Interviewer: What chemical problem does this site pose?

Designer: It mixes charged side chains, small hydrophobic patches and exposed backbone across helices and loops, so a binder must accommodate polar and greasy groups side by side. The target is an SGNH hydrolase-type esterase domain-containing protein from a Candidatus Rokubacteria bacterium, and the binder is a nanobody. The structures are modelled, and every binding effect is a prediction drawn from them.

Interviewer: The target sequence is: MTAEQMIAGLKQLAVRARTAGIKIFGGTLLPFENETFLPGAWTPAREKTRQAVNEWIREGGAFDAVIDFDQALRDPEHPTSMVPAYDCGDHLHPGDLGYTKMGDAIELKLFE

The starting nanobody is: EVQLVESGGGLVQAGGSLRLSCVASGISYIIVRMAWYRQPPGNERDWVATIAGRRTEYADSVKGRFTVSRDNAKNTLYLQMNSLEPEDTATYYCWDALRDIWGQGTLVTVSS

Co-folded model of the target and the binder:
Amino acid sequence: MTAEQMIAGLKQLAVRARTAGIKIFGGTLLPFENETFLPGAWTPAREKTRQAVNEWIREGGAFDAVIDFDQALRDPEHPTSMVPAYDCGDHLHPGDLGYTKMGDAIELKLFE
Amino acid sequence: EVQLVESGGGLVQAGGSLRLSCVASGISYIIVRMAWYRQPPGNERDWVATIAGRRTEYADSVKGRFTVSRDNAKNTLYLQMNSLEPEDTATYYCWDALRDIWGQGTLVTVSS
Repeated sequence: MTAEQMIAGLKQLAVRARTAGIKIFGGTLLPFENETFLPGAWTPAREKTRQAVNEWIREGGAFDAVIDFDQALRDPEHPTSMVPAYDCGDHLHPGDLGYTKMGDAIELKLFE
Repeated sequence: EVQLVESGGGLVQAGGSLRLSCVASGISYIIVRMAWYRQPPGNERDWVATIAGRRTEYADSVKGRFTVSRDNAKNTLYLQMNSLEPEDTATYYCWDALRDIWGQGTLVTVSS
């Protein structure tokens, strides 16, 4: 799936939410380099797609707010991978600390 | 608690420039839609400019002279004001569209 296809789908969701009078929040995509859950899923081209989709999520103006999960969980030294402590071990799914960090990134005041 | 703090106001000669900043603190998410308003002495608060993602819109009275921009990494909204006129004298406020909150304002005085 291309970045353009993913963005088009997200735009349609945002339009539907706005038409229904529903606030919609975007979440950025987590890094997954070296993931072992779906062998061969990560490629440099798919990393570029993730980055393009994330740039659009942050800057596209479609959402009412953006929760930057990528920023919150990515390793500053290796930003295409999750911080090891947040990783369940497969380099794709967060572990207990990772899910706690994601939960903390969701400001409950967004929903007031 | 989300807080908006404006800065960069002051006294400037007609034809001069100022850059205003609005720092959003107390949040870990991106505010997508923000705006600048101004209140001239003795008058109502008037819309100046809006930014939503990369999209910008301006009041006719400031088009070509003012530029709104943002830095999501710093949660900071900017207003670059060029070719200032005495009629631009006002207290300038930033506004968070999601939560409908305002900063305390920064005074801009343009002398002839």

Numbering is sequential along each chain, with no antibody scheme. Each candidate carries substitutions in the parent, the best nanobody so far. Take Leu98 to Tyr, in CDR3, where leucine rests against the target's Lys23. Is that bad news for binding?

Designer: Yes, predicted binding suffers. The candidate has no reliable docked position, so I can only infer that the larger ring fits poorly.

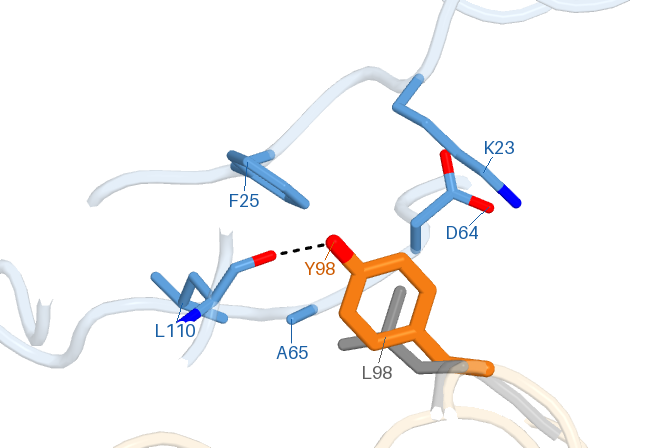
Leu98 to Tyr near the target's Lys23, Phe25 and Leu110, with the old side chain gray, the new one orange and target residues blue. Each close-up shows one of several predicted models, with close polar atoms joined by dashes; a bond that most other predictions lack is treated as absent in the text.

Interviewer: In CDR2, Gly53 to Thr comes with Arg54 to Pro. The glycine grazes the target's Glu59 and Gly61. The arginine forms a salt bridge with target Glu55 and lies against Glu59, sharing a backbone hydrogen bond with it. Which binds more tightly, candidate or parent?

Designer: The parent, by prediction. The candidate's placement is uncertain. Threonine adds bulk, while proline restricts the backbone and lacks an amide hydrogen, so either could be responsible.

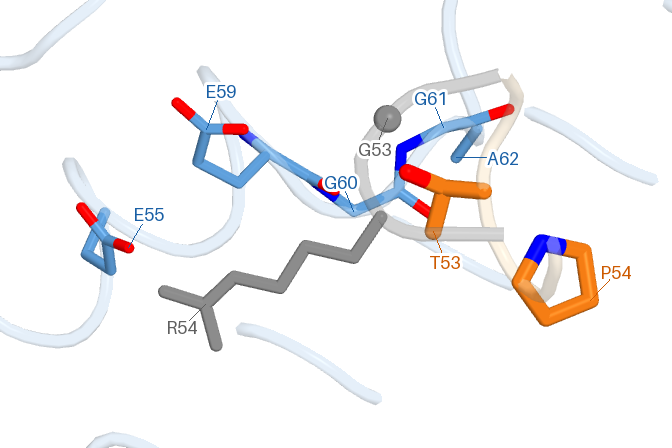
Gly53 to Thr and Arg54 to Pro, overlaid on the parent's pose near target Glu55, Glu59 and Gly61.

Interviewer: Consider Ile30 to Leu in CDR1, with Arg99 to His in CDR3. Ile30 touches the target's Arg58 and Val66 and pairs with Val66's backbone. Arg99 leans on target Lys109 and hydrogen-bonds to its backbone. Is binding diminished?

Designer: No, it is predicted to be greatly enhanced, and this becomes the parent. Leu30 keeps the Val66 contacts but leaves Arg58, and His99 retains only the hydrogen bond. The binder's Val2, Ile27 and Tyr29 now gather against Lys109, though Tyr29 leaves target Ala65. Removing a positive charge beside that lysine may help, but neither substitution can take sole credit.

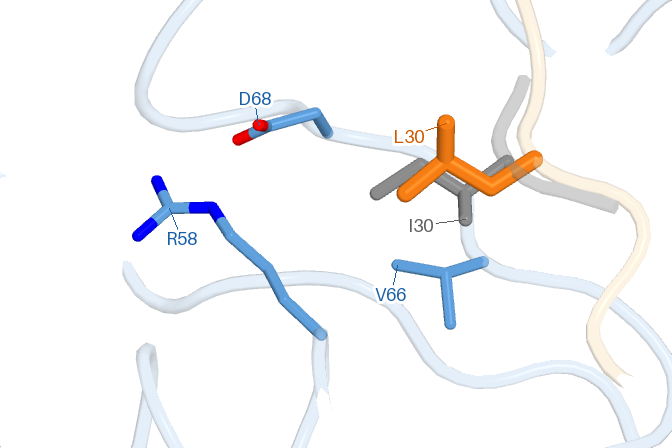
Ile30 to Leu beside the target's Arg58 and Val66.

Interviewer: Gly26 in CDR1 hydrogen-bonds through its backbone to the target's Lys109. Is Gly26 to Lys bad news?

Designer: Yes, modelled binding weakens. Lys26 finds no lasting partner, the binder's Val2 and Ile27 lose Lys109, and Tyr29 loses a hydrogen bond to target Leu110's backbone. Charge repulsion or the loss of glycine's flexibility could explain it.

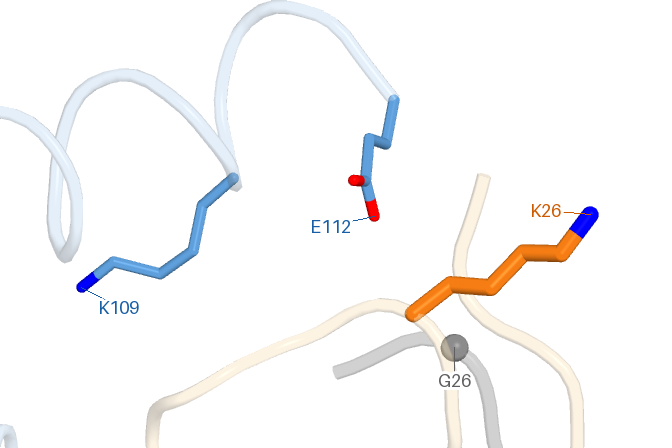
Gly26 to Lys near the target's Lys109 and Glu112.

Interviewer: Arg54 still has its salt bridge to target Glu55 and its contacts with Glu59. How does Arg54 to Ala compare with the parent?

Designer: The candidate is predicted to bind more tightly and is carried forward. The salt bridge goes, as does Tyr29's hydrogen bond to target Leu110, but the backbone bond to Glu59 survives and Leu30 reaches target Arg58. An exposed salt bridge may earn too little to pay for immobilizing and partly desolvating an arginine.

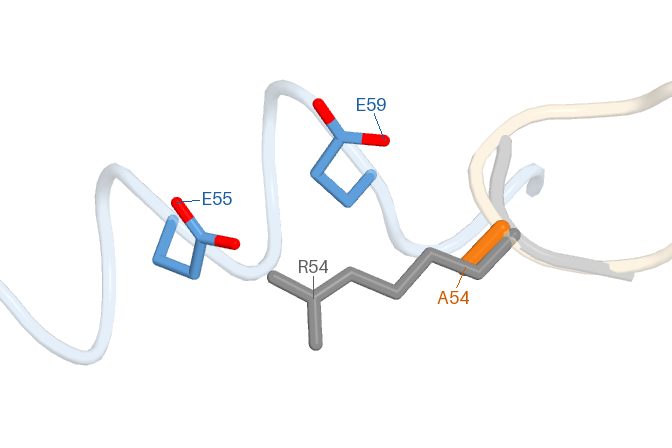
Arg54 to Ala beside the target's Glu55 and Glu59.

Interviewer: Now Tyr29 to Val in CDR1, with Gly53 to Ile. The tyrosine lies against the target's Glu107, Lys109 and Leu110, and the glycine skims its Arg58, Glu59 and Gly61. Is binding diminished?

Designer: Yes, sharply in the prediction, with no dependable binding arrangement. One substitution removes a broad ring and the other adds bulk near the target's backbone. This pair alone cannot separate their effects.

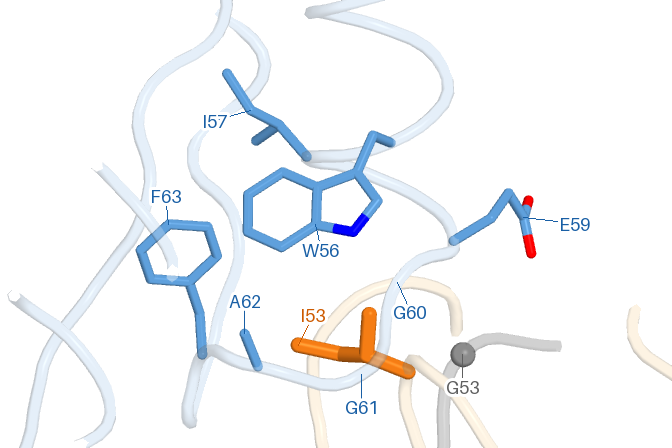
Gly53 to Ile, overlaid on the parent's pose near target Glu59, Gly60 and Gly61.

Interviewer: And Tyr29 to Val alone, replacing the ring against those same three target residues? Bad news?

Designer: Yes, predicted binding falls steeply, and the docking is again uncertain. This substitution is damaging by itself, probably because valine is too short to span that surface.

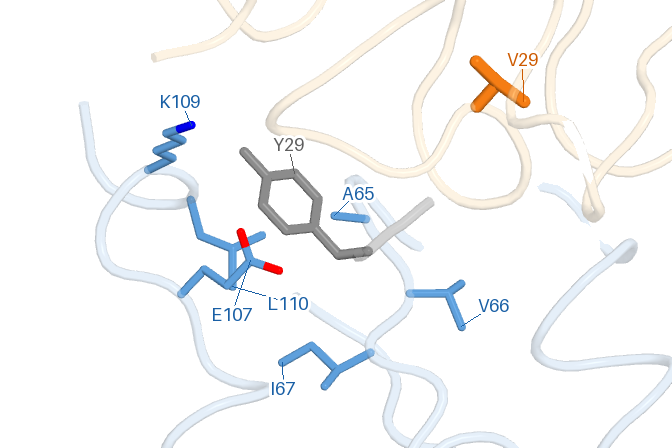
Tyr29 to Val, overlaid on the parent's pose near target Glu107, Lys109 and Leu110.

Interviewer: In this parent, Leu98 touches the target's Lys23 and Phe25, with a hydrogen bond from its backbone to Lys23. Does Leu98 to Phe or the parent bind more tightly?

Designer: The parent, by a wide predicted margin. Phe98 keeps touching both residues and reaches target Asp64 and Leu110, while Tyr29 regains Ala65. But the Lys23 hydrogen bond disappears, along with His99's bond to Lys109. The ring seems to displace CDR3, trading polar anchors for extra surface.

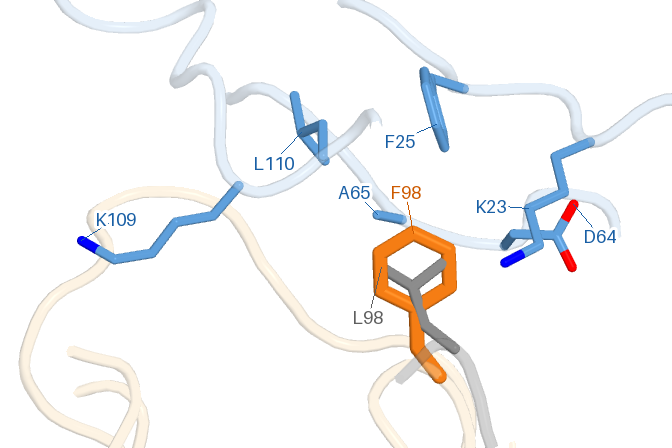
Leu98 to Phe among the target's Lys23, Phe25, Asp64 and Leu110.

Interviewer: Take Ala54 to Phe with Arg55 to Lys, both in CDR2. Ala54 pairs with the backbone of target Glu59, and Arg55 only brushes target Gly60 and Gly61. Is binding diminished?

Designer: No, it is predicted to be about the same, and the parent stays. Phe54 preserves the backbone bond and settles against target Glu55 and Glu59, while Lys55 makes no persistent contact. Position 54 appears to tolerate bulk, although the two effects could cancel.

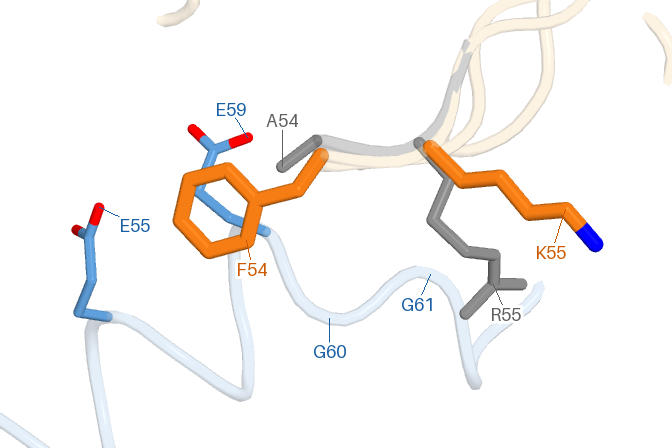
Ala54 to Phe and Arg55 to Lys near target Glu55, Glu59, Gly60 and Gly61.

Interviewer: What of Gly53 to Leu alone, where glycine lightly meets the target's Arg58, Glu59 and Gly61? Bad news?

Designer: Yes, expected binding drops heavily, and no trustworthy pose emerges. Together with the threonine and isoleucine candidates, this suggests there is little room here, or that the loop needs a backbone shape that glycine adopts easily.

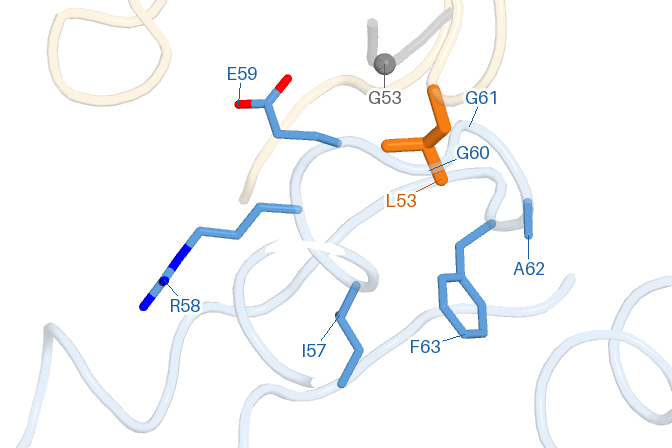
Gly53 to Leu, overlaid on the parent's pose near target Arg58, Glu59 and Gly61.

Interviewer: Here Leu30 to Ile accompanies Leu98 to Tyr. Leu30 touches target Arg58 and Val66 and pairs with Val66's backbone, while Leu98 holds target Lys23 and Phe25. Which binds more tightly?

Designer: The parent is predicted to, by far. Ile30 keeps the same contacts. Tyr98 adds target Asp64 and Leu110, hydrogen-bonding to the latter's backbone, and Tyr29 reaches target Ile67. Yet the backbone bond to Lys23 is lost, as with phenylalanine. I suspect the ring, given the earlier candidates at 98, though isoleucine may contribute.

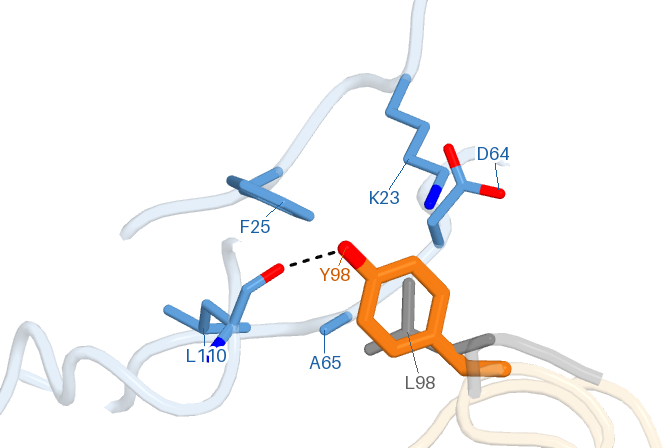
Leu98 to Tyr among the target's Lys23, Phe25, Asp64 and Leu110.

Interviewer: Ser28 in CDR1 hydrogen-bonds to the target's Glu107 through both backbone and side chain. Does Ser28 to Ala diminish binding?

Designer: Yes, the predicted loss is large, and the nanobody cannot be placed with confidence. Alanine simply lacks serine's hydroxyl, so that group's bond to the glutamate probably helps anchor the loop.

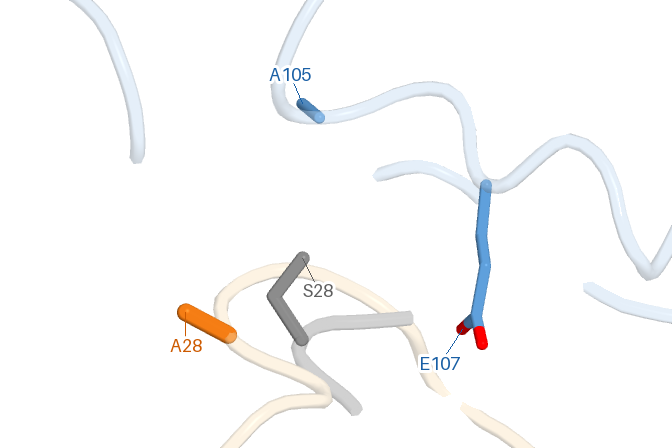
Ser28 to Ala beside the target's Ala105 and Glu107.

Interviewer: Back to the ring against target Glu107, Lys109 and Leu110. Is Tyr29 to Trp bad news?

Designer: Yes, modelled binding suffers badly. Trp29 keeps those partners and adds target Ala65. The binder's Ser28 bonds to target Ala105's backbone, and its Arg33 gains a hydrogen bond to Gly61 and a salt bridge with Asp64. However, Val2 leaves Lys109, and backbone bonds from Val32 to target Asp64 and from Leu98 to Lys23 vanish. The bigger ring may shift the whole binder, so position 29 seems sensitive to size in both directions.

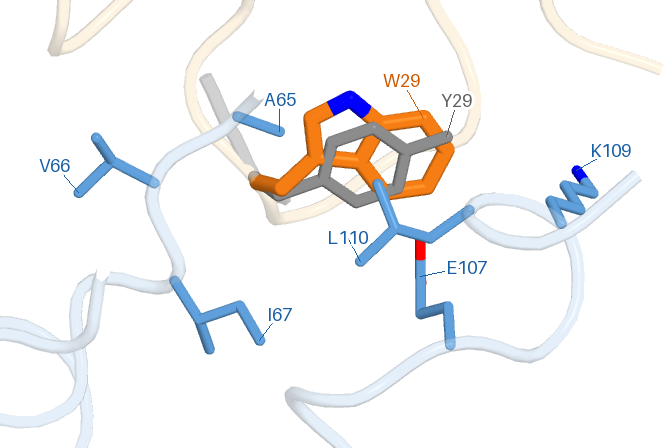
Tyr29 to Trp among the target's Ala65, Glu107, Lys109 and Leu110.

Interviewer: Val32 in CDR1 nestles against the target's Gly61, Phe63, Asp64 and Ala65, pairing with Asp64's backbone. How does Val32 to Tyr compare?

Designer: The parent is expected to bind far more tightly. The candidate finds no convincing position, plausibly because tyrosine overfills a shallow hollow and holds the backbones apart.

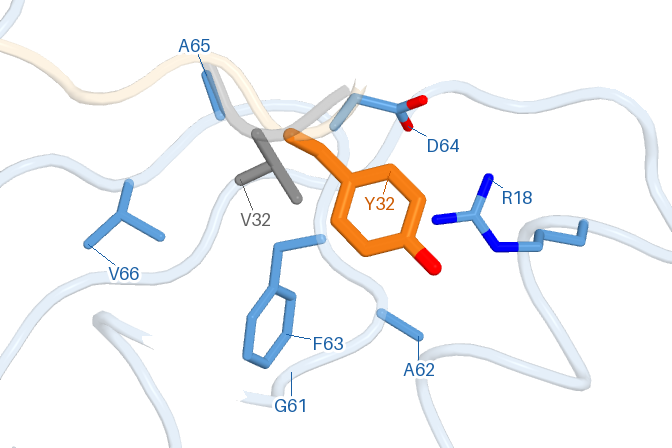
Val32 to Tyr near the target's Gly61, Phe63, Asp64 and Ala65.

Interviewer: Arg55 has only glancing contact with the target's Gly60 and Gly61. Is binding diminished with Arg55 to Asn?

Designer: No, it is enhanced in the prediction, and this becomes the parent. Asn55 hydrogen-bonds to Gly60's backbone, and Tyr29 gains a bond to the backbone of target Lys109. A short amide seems better suited to this exposed backbone than a long, flexible arginine or lysine.

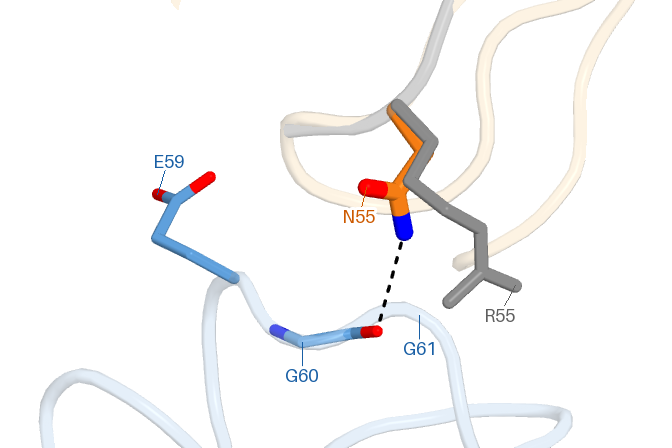
Arg55 to Asn beside the target's Glu59, Gly60 and Gly61.

Interviewer: Ser28 still has its hydrogen bonds to target Glu107. Is Ser28 to Val bad news?

Designer: Yes, predicted binding is much weaker. Val28 touches target Ala105 instead, and Tyr29 picks up target Ala65 and Ile67. The binder's Val2, Gly26 and Ile27 all lose Lys109. Without the hydroxyl, the loop appears to slip.

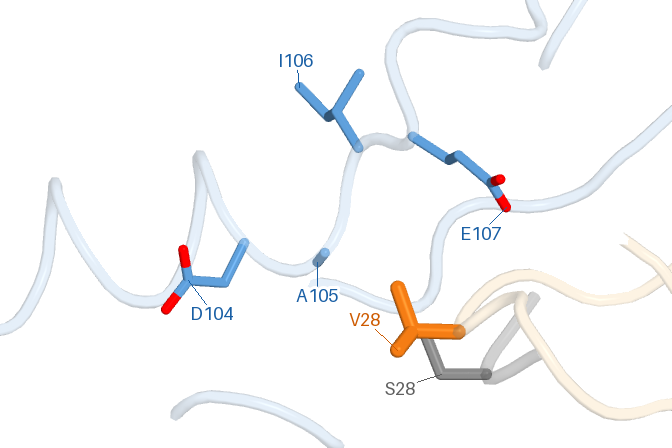
Ser28 to Val near the target's Ala105 and Glu107.

Interviewer: And Ser28 to Leu, replacing that same Glu107 partner? Which binds more tightly?

Designer: The parent, by a large computed margin. Leu28 rests on target Asp104 and Ala105. Tyr29 trades Glu107 for Ala65 and Ile67, while Val2 and Ile27 leave Lys109. As with alanine and valine, a hydrocarbon side chain apparently cannot replace serine's hydrogen bond.

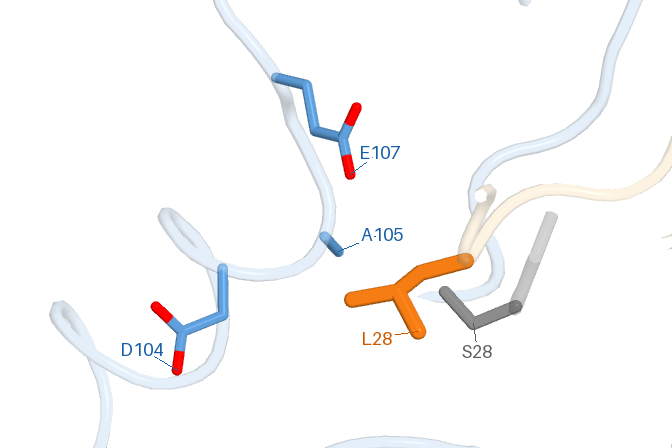
Ser28 to Leu near the target's Asp104, Ala105 and Glu107.

Interviewer: Which design is best overall?

Designer: The one combining Ile30 to Leu, Arg54 to Ala, Arg55 to Asn and Arg99 to His. It is predicted to bind far better than the start, with a confidently modelled interface.

Its sequence is: EVQLVESGGGLVQAGGSLRLSCVASGISYLIVRMAWYRQPPGNERDWVATIAGANTEYADSVKGRFTVSRDNAKNTLYLQMNSLEPEDTATYYCWDALHDIWGQGTLVTVSS

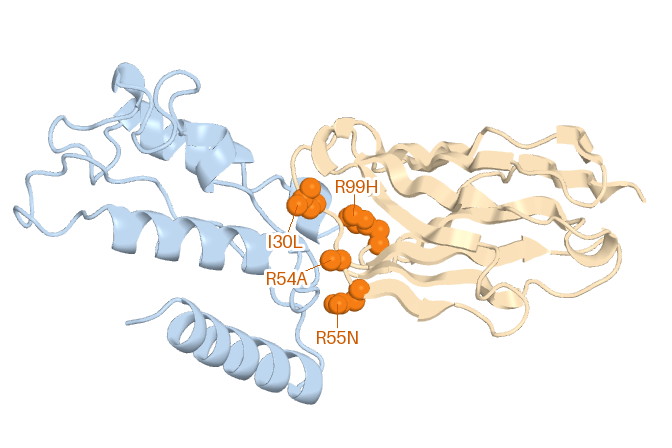
The final complex, with the target pale blue, the binder pale orange and side chains that differ from the start as orange spheres.

Interviewer: So what does this target want from a binder?

Designer: The predictions favor a close-fitting CDR1: glycine at 26, serine at 28 for target Glu107, tyrosine at 29 across Glu107, Lys109 and Leu110, and compact aliphatic residues at 30 and 32, whose backbones pair with target Val66 and Asp64. The binder's Val2, Ile27 and His99 help surround target Lys109.

In CDR2, they favor glycine at 53, a residue such as alanine at 54 that preserves the backbone bond to target Glu59, and asparagine at 55 for Gly60. Framework Asn72 also bonds to Glu59. In CDR3, they favor leucine at 98 against target Lys23 and Phe25.

They disfavor lysine at 26, nonpolar replacements at 28, a smaller or larger residue at 29, bulk at 32 or 53, and aromatic rings at 98. In these models, extra contacts do not make up for losing the hydrogen bonds that hold the loops in place.